Client: An arginine on one helix of my target, a helix-turn-helix protein from Chitinophagaceae, lies in the middle of the site I want a nanobody to cover.

The target sequence is: MARKAKQKVVIQTISDKEIDAIHLAIGKMLKERREALNATIDDFAYQVNISRSGLIRIEKGQDLTLRSLLKVVRGLGTTPEELFSAIPHKSSK

The starting nanobody is: QVQLVESGGGLVQAGGSLRLSCAASGFTTTSYIFAWYRQAPGKEREWVAAITILDGITKYADSVKGRFTISRDNAKNTVYLQMNSLKPEDTAVYYCYVVSRNSYWGQGTQVTVSA

Predicted structure:
């Protein structure tokens, strides 16, 4: 059986601008979802066990750790899978 | 394209009940939080109740706790607001609101509670 030619694997990269845009989209989405539950920053941050300043930074699209994201996502009654499927991303570039 | 359609509003005497519905169409991919807001004449729009679609977690404004119940039918992409023991101060246009990737508002349904 003749050996199949394998396609060359292309290693795709992501720019800082695209990363920043994703942070902003996540922050906006998390803020709007928190507001839809009528939860204040103070109450929500306390309930999900993150600092108030940490939540503010996340919602502004700034500092975001996986640990903090998981706490916020659970507090919003969703999953990481559902959240990431909802954020815009470039699948065809 | 996402559209939200409220129904079930009307005129009712104080102490009566109404059930509002919010039917969503055009959703394809995302988890949602549904909320009901209301706006009385000359006042700012105020939050009334919310439900998370995935987990079914509900929250209520203090002014409606024990009287209103929010629920969902995920098969129909529809959220309900059961309003019992209605008071004249509940008179408002009621809007459904959904937030997922983006946020969307319904056009509103009038609820009028007469003394």
């Amino acid at each position: 059986m003749a050996r199949k030619a394998k396609q060359k694997v292309v290693i795709q990269t992501i720019s800082d601008k695209e990363i920043d845009a994703i942070h902003l989209a996540i922050g906006k989405m998390l803020k709007e979802r928190r507001e839809a539950l009528n939860a204040t920053i103070d109450d929500f941050a306390y309930q999900v066990n993150i600092s108030r300043s940490g939540l503010i930074r996340i919602e502004k699209g700034q500092d975001l750790t996986l640990r903090s994201l998981l706490k916020v996502v659970r507090g919003l009654g969703t999953t990481p899978e559902e959240l990431f499927s909802a954020i815009p991303h470039k699948s065809s570039k | 394209q996402v559209q939200l359609v409220e129904s079930g509003g009307g005129l009712v005497q104080a102490g009566g009940s109404l059930r509002l519905s919010c039917a969503a169409s055009g959703f394809t991919t995302t988890s949602y939080i549904f909320a009901w807001y209301r706006q009385a004449p000359g006042k700012e729009r105020e939050w009334v109740a919310a439900i998370t679609i995935l987990d079914g977690i509900t929250k209520y404004a203090d002014s409606v706790k024990g009287r209103f119940t929010i629920s969902r039918d995920n098969a129909k992409n529809t959220v309900y607001l059961q309003m019992n023991s209605l008071k004249p101060e509940d008179t408002a246009v009621y809007y459904c609101y959904v937030v997922s990737r983006n946020s969307y508002w319904g056009q509103g349904t009038q609820v009028t509670v007469s003394a």

How do they meet?

Consultant: All the structures and binding effects here are calculated, with nothing measured. Numbering is sequential along each chain, not an antibody scheme. That arginine is target R33, which hydrogen-bonds to binder S31 and the backbone of binder S100. Binder I33 rests against target R33, A36 and L37, with framework W47 also against L37. CDR2 covers target G77 and T78, while binder R101 in CDR3 reaches target A86 and P88. Substitutions are always in the nanobody, and each variant is compared with the parent sequence, the best design up to that point.

Client: What happens with T29F in CDR1, A50V in CDR2 and R101I in CDR3?

Consultant: The combination is computed to be strongly unfavorable, with no reliable placement on the target. Binder A50 sits against target L37, so valine may crowd it, but the other substitutions could equally be responsible.

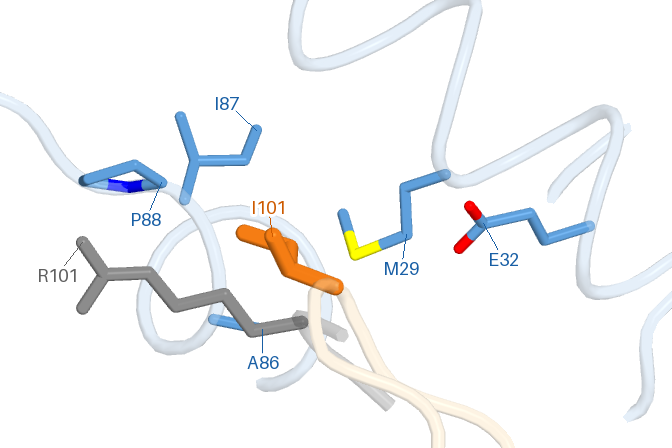
R101I beside target M29, A86 and P88, with the old side chain gray, the new one orange and target residues blue, as in the other close-ups. Here and below, any dashes link polar atoms that lie close in one sampled model; only those that persist from model to model count as bonds in the text.

Client: And S31L and I33W in CDR1, with T52E in CDR2?

Consultant: The modelled interaction gets much weaker, and the pose becomes uncertain. Leucine cannot make the side-chain hydrogen bonds of binder S31 to target R33 and T78. Tryptophan may also be too large for the space beside target A36 and L37.

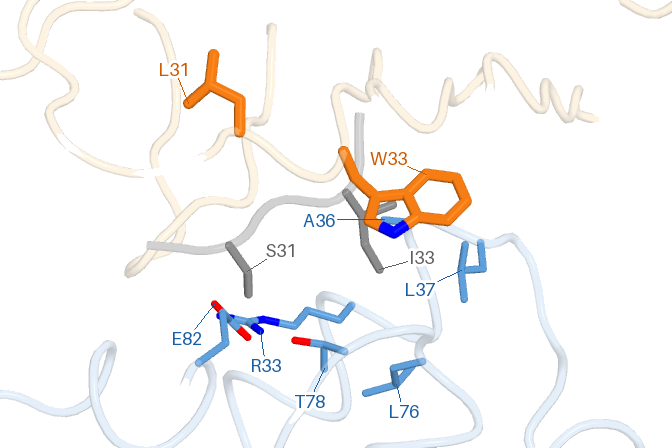
I33W and S31L with target R33, A36, L37 and T78.

Client: How about S31E and I33F, plus S103G in CDR3?

Consultant: This is also computed to be very unfavorable, leaving no dependable complex. Glutamate might pair with target R33, but binder position 31 also touches target E82, a like charge. The phenylalanine ring could be another obstacle.

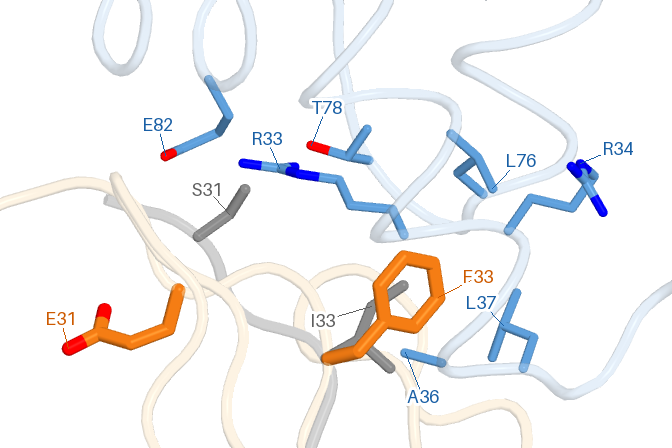
I33F and S31E, laid onto the parent's pose, with target R33, A36, L37 and E82.

Client: Suppose I combine I33M with V99Y in CDR3?

Consultant: The modelled interaction gets weaker, less drastically, though the arrangement is again in doubt. Binder V99 lies against target E32 and R33, so both substitutions replace compact, branched side chains on the same helix. Longer ones may fit it poorly.

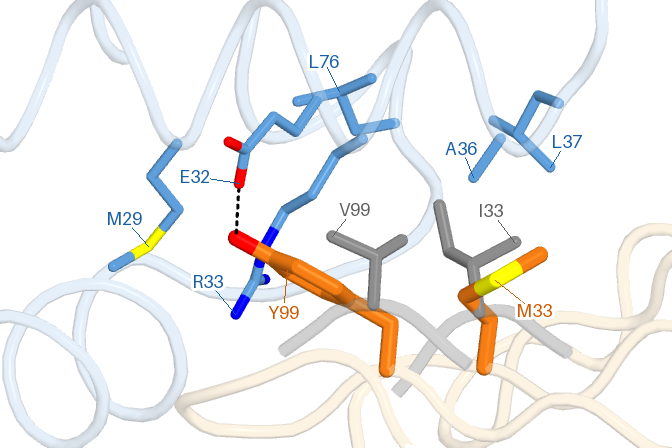
V99Y and I33M with target E32, R33, A36 and L37.

Client: What about T52H, D55L and K59M, all in CDR2?

Consultant: They are computed to be highly unfavorable together, and no trustworthy pose emerges. Binder T52 and D55 lie against target G77, and binder K59 against target L37. Glycine allows a close approach, which histidine might obstruct.

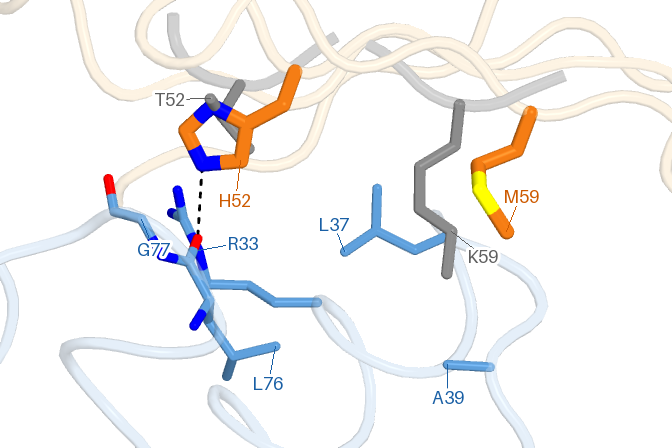
T52H and K59M with target L37, L76 and G77.

Client: What does I33V do alongside S100Y in CDR3?

Consultant: The modelled interaction is essentially unchanged, so the parent sequence stays. Valine keeps the contacts with target R33, A36 and L37, and binder T52 now reaches L37 too. Tyrosine retains the hydrogen bond to target R33, which comes from its backbone, and adds a contact with target A86 without net benefit.

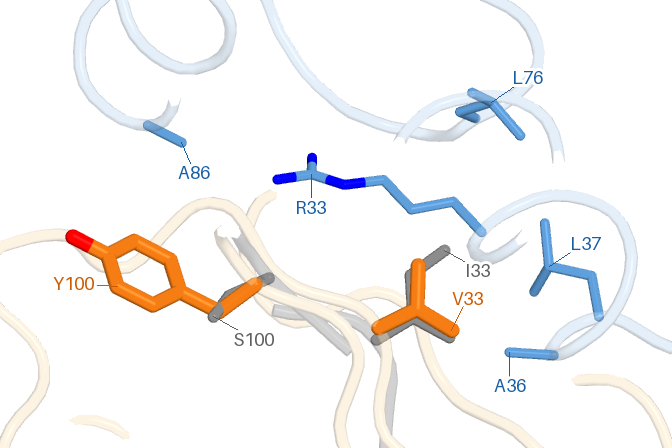
I33V and S100Y with target R33, A36, L37 and A86.

Client: And I33V paired with D55L?

Consultant: That is computed to be neutral, and is not kept. Valine again covers the same target residues, leucine touches target G77 as aspartate did, and binder R101 gains a hydrogen bond to the target's A86 backbone. Binder position 55 apparently needs no negative charge.

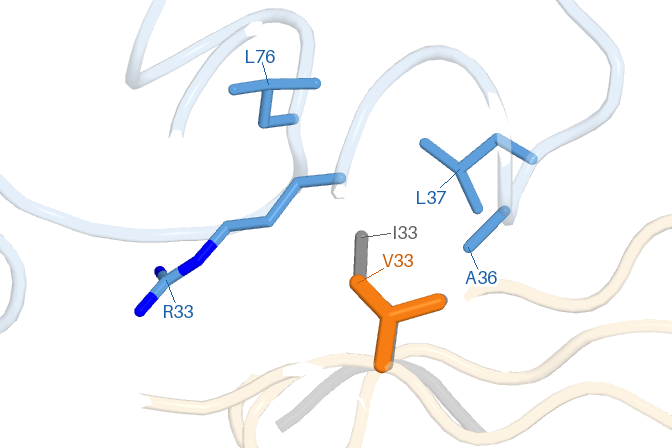
I33V with target R33, A36, L37 and L76.

Client: How do Y97N and S103G fare in CDR3?

Consultant: The modelled interaction gets far weaker, with no convincing placement. Binder Y97 covers target A36, and asparagine offers much less nonpolar surface. Binder S103 only grazes target E32, although glycine there could loosen the loop.

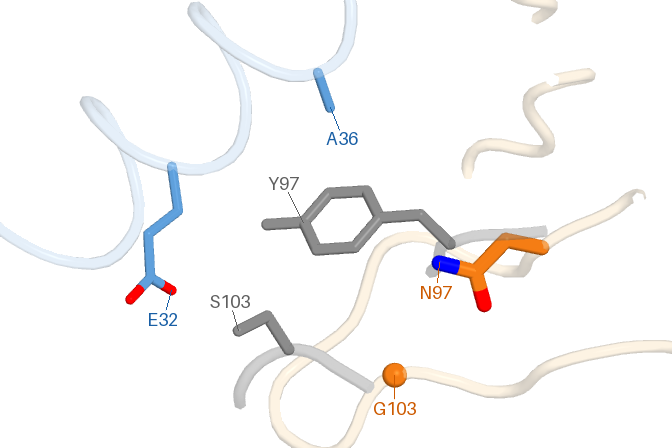
Y97N and S103G with target E32 and A36.

Client: What if I make I33E, R101I and S103Y?

Consultant: That set is computed to be markedly unfavorable, and its pose cannot be trusted. Despite the nearby target R33, glutamate would put a charge against nonpolar target A36 and L37, a plausible cost that cannot be separated from the other changes.

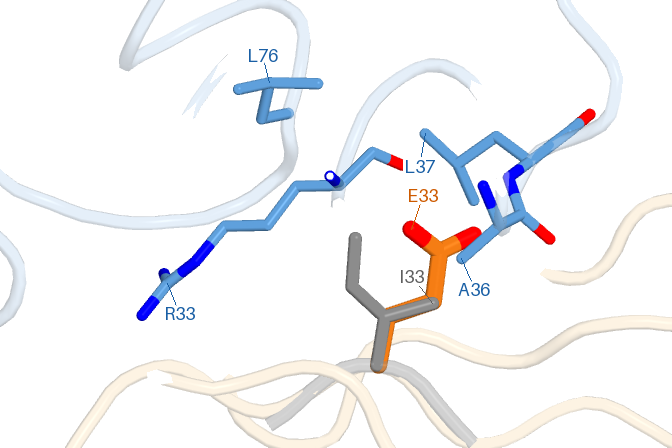
I33E, laid onto the parent's pose, with target R33, A36 and L37.

Client: Is S31H with R101Y any different from the parent sequence?

Consultant: The modelled interaction holds about level, and neither is adopted. Histidine stays against target E82 but loses the hydrogen bonds to target R33 and T78. Tyrosine keeps target A86 and leaves P88. So those serine bonds seem dispensable, at least in this pairing.

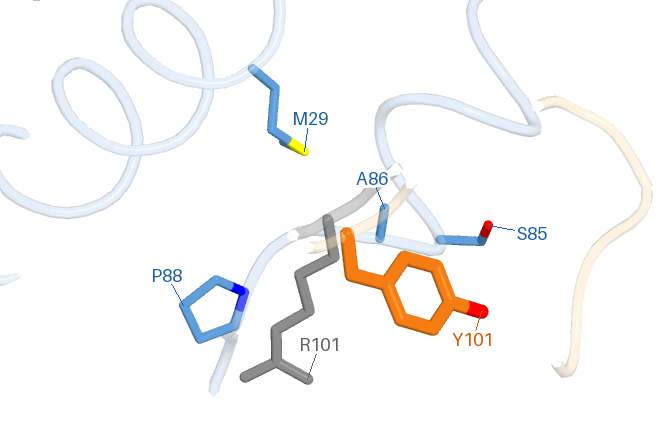
R101Y with target M29, S85, A86 and P88.

Client: And A50Y with S103V?

Consultant: Here the modelled interaction gets much weaker, and no clear binding mode remains. Tyrosine replaces a methyl group that meets target L37, so crowding is a reasonable guess, though the valine may contribute.

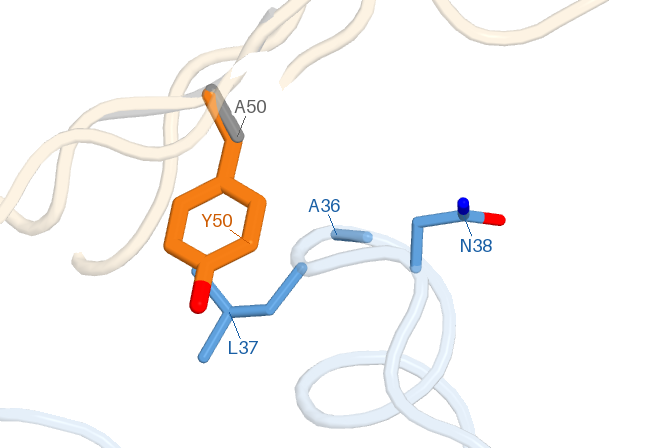
A50Y, laid onto the parent's pose, with target A36, L37 and N38.

Client: What comes of T29K, A50P and T52S?

Consultant: A strongly unfavorable result is computed, without a settled pose. Proline could distort the strand that presents binder position 50 to target L37, and serine removes a methyl group near target G77. Binder T29 only brushes target E82 and S85.

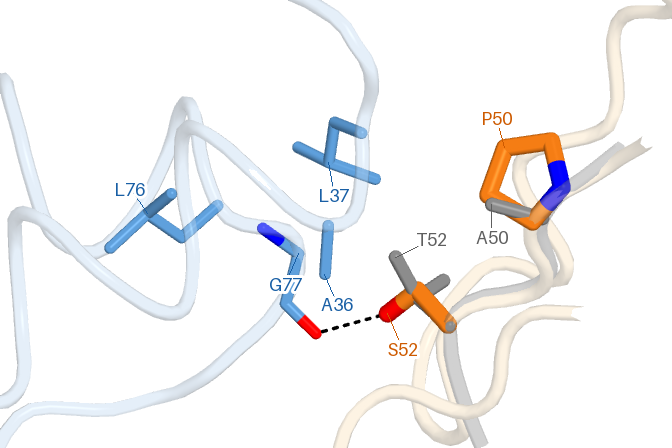
A50P and T52S with target A36, L37, L76 and G77.

Client: How about S31W, T52N and S103G?

Consultant: The modelled interaction gets far weaker, and the geometry is unreliable. Tryptophan may not fit where binder S31 sits among target R33, T78 and E82. However, T52N and S103G alter positions also changed in other poor variants, so the cause is open.

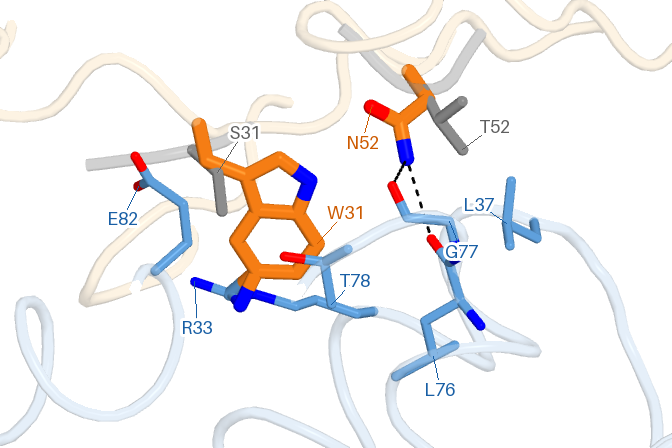
S31W and T52N with target R33, G77, T78 and E82.

Client: And S31Q, I33G and S103F?

Consultant: These are computed to be very unfavorable, again with an uncertain pose. Glycine removes the side chain covering target R33, A36 and L37, possibly leaving a cavity. Trimming binder position 33 to valine is tolerated, but this may go too far.

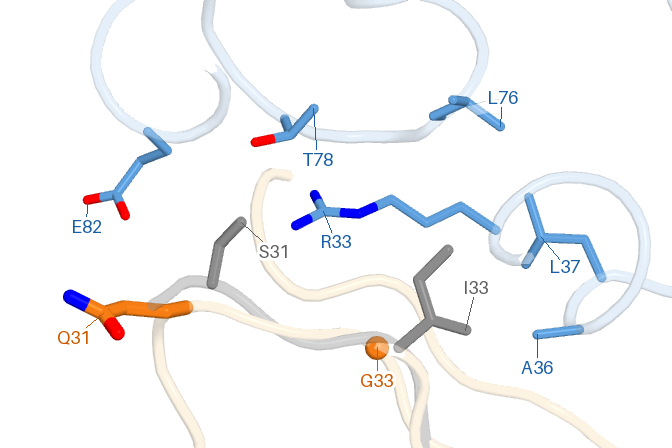
I33G and S31Q, laid onto the parent's pose, with target R33, A36, L37 and T78.

Client: What about T29S, I33V and R101W?

Consultant: The modelled interaction gets stronger, and this variant becomes the parent sequence. Where arginine touched target A86 and P88, tryptophan lies against target A25, I26, M29, L83, A86 and I87, and hydrogen-bonds to the L83 backbone. Its broad ring suits that nonpolar pocket, and its NH offers a donor. Binder S29 gains a hydrogen bond to target E82, valine keeps its contacts, and binder T52 reaches target L37. Tryptophan is the likeliest contributor, though no variant isolates it.

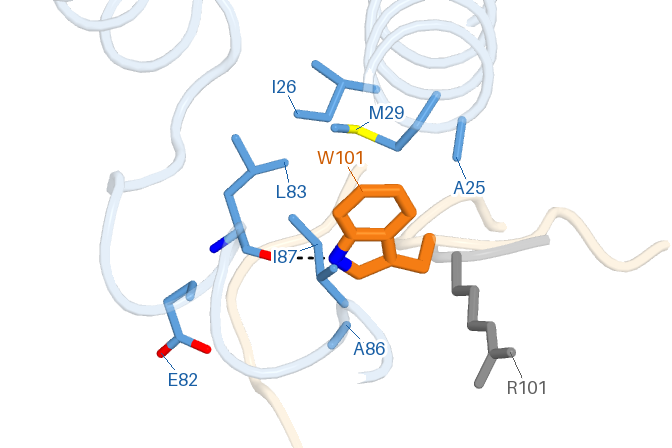
R101W with target A25, I26, M29, L83, A86 and I87.

Client: From there, what do K59Y and W101M do?

Consultant: They are computed to be unfavorable, so the parent sequence stands. Methionine retains target A25, M29, A86 and I87 but loses I26 and L83, including the hydrogen bond. Tyrosine still touches target L37 but lacks the bond that binder K59 makes to its backbone in this parent. Binder T52 also loses target L37, and binder S100 its bond to target R33. Nonpolar character alone may be insufficient at these positions.

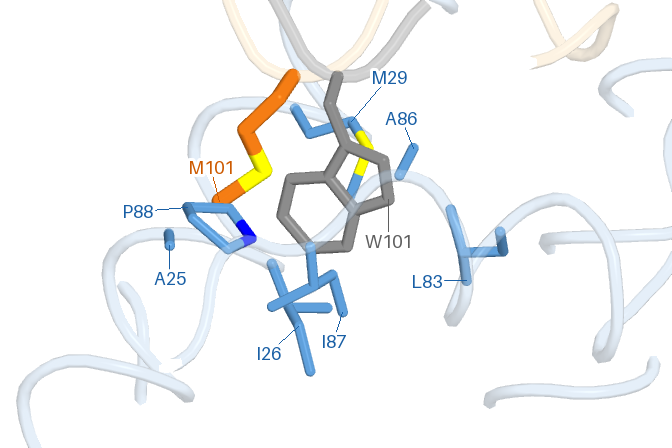
W101M with target A25, I26, M29, L83, A86 and I87.

Client: And S31M with L54S and K59D in CDR2?

Consultant: The modelled interaction gets much weaker, with no credible placement. Methionine cannot replace the hydrogen bond from binder S31 to target T78, and serine offers less surface to T78 than binder L54. Aspartate cannot donate to the target's L37 backbone as lysine can. Any of these could matter.

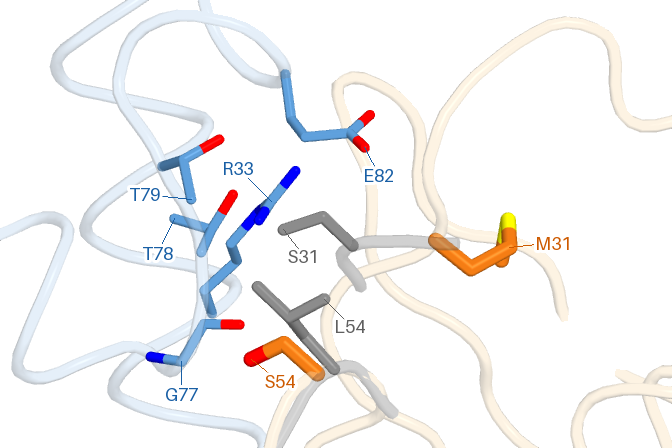
S31M and L54S, laid onto the parent's pose, with target R33, T78 and E82.

Client: What happens with D55K and S100D?

Consultant: The pair is computed to be favorable, and both join the parent sequence. Lysine touches target G77 as before, while aspartate only skims target M29 and R33, without the earlier backbone hydrogen bond. Those contacts do not explain the gain. It may come from elsewhere: binder T30 now hydrogen-bonds to target E82, binder L54 touches E82, and binder W101 reaches target F84.

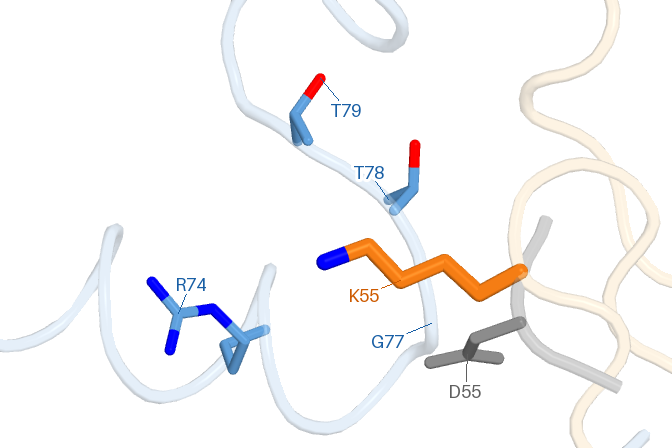
D55K with target R74, G77, T78 and T79.

Client: How about T30R in CDR1 with L54P?

Consultant: The modelled interaction gets stronger, and both are carried forward. The long arginine hydrogen-bonds to target S85, replacing threonine's bond to target E82. Proline keeps the contacts with target T78 and E82. Around it, binder K55 forms a backbone-to-backbone hydrogen bond with target G77, binder I57 touches G77, and binder T52 reaches target L76. Proline may shape CDR2 to fit this loop, but the credit cannot be divided.

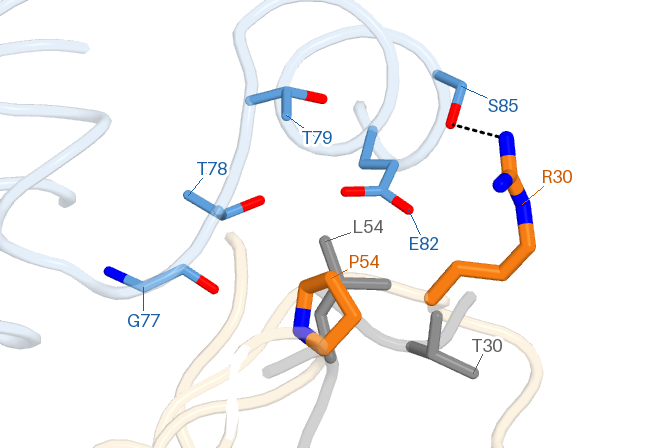
L54P and T30R with target G77, T78, E82 and S85.

Client: Which design is best overall?

Consultant: That last variant, carrying T29S, T30R, I33V, L54P, D55K, S100D and R101W. Its modelled interaction is far stronger than the start's, and the interface is predicted with confidence. In this model, the backbone of binder D100 does hydrogen-bond to target R33.

Its sequence is: QVQLVESGGGLVQAGGSLRLSCAASGFTSRSYVFAWYRQAPGKEREWVAAITIPKGITKYADSVKGRFTISRDNAKNTVYLQMNSLKPEDTAVYYCYVVDWNSYWGQGTQVTVSA

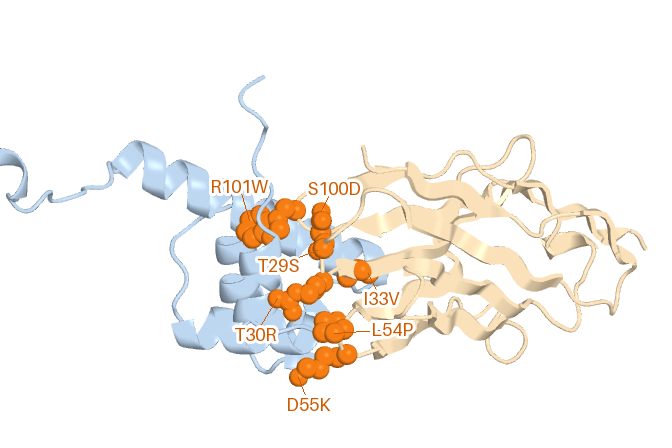
The whole final complex, with the target pale blue, the binder pale orange and side chains that differ from the start as orange spheres.

Client: So what does this target want from a binder?

Consultant: The predictions favor tryptophan at binder position 101, filling the pocket around target I26, M29, L83, F84 and I87 and hydrogen-bonding to the L83 backbone. Against target E32, R33, A36 and L37, they favor compact nonpolar side chains: valine or isoleucine at binder position 33, alanine at 50 and valine at 99, flanked by binder W47 and Y97.

Polar contacts surround that core, from binder S31 to target R33 and T78, binder K59 to the target's L37 backbone, and binder R30 to target S85. CDR2 fares best lying close along target L76 to T78, with threonine at binder position 52, proline at 54 and a backbone hydrogen bond from 55.

The predictions argue against bulk, charge or glycine at binder position 33, and against replacing binder A50, T52, K59 or W101. Variants altering binder S103 also all fare badly, which its slight contact does not explain. Because every variant combines substitutions, these cautions are inferences about individual positions.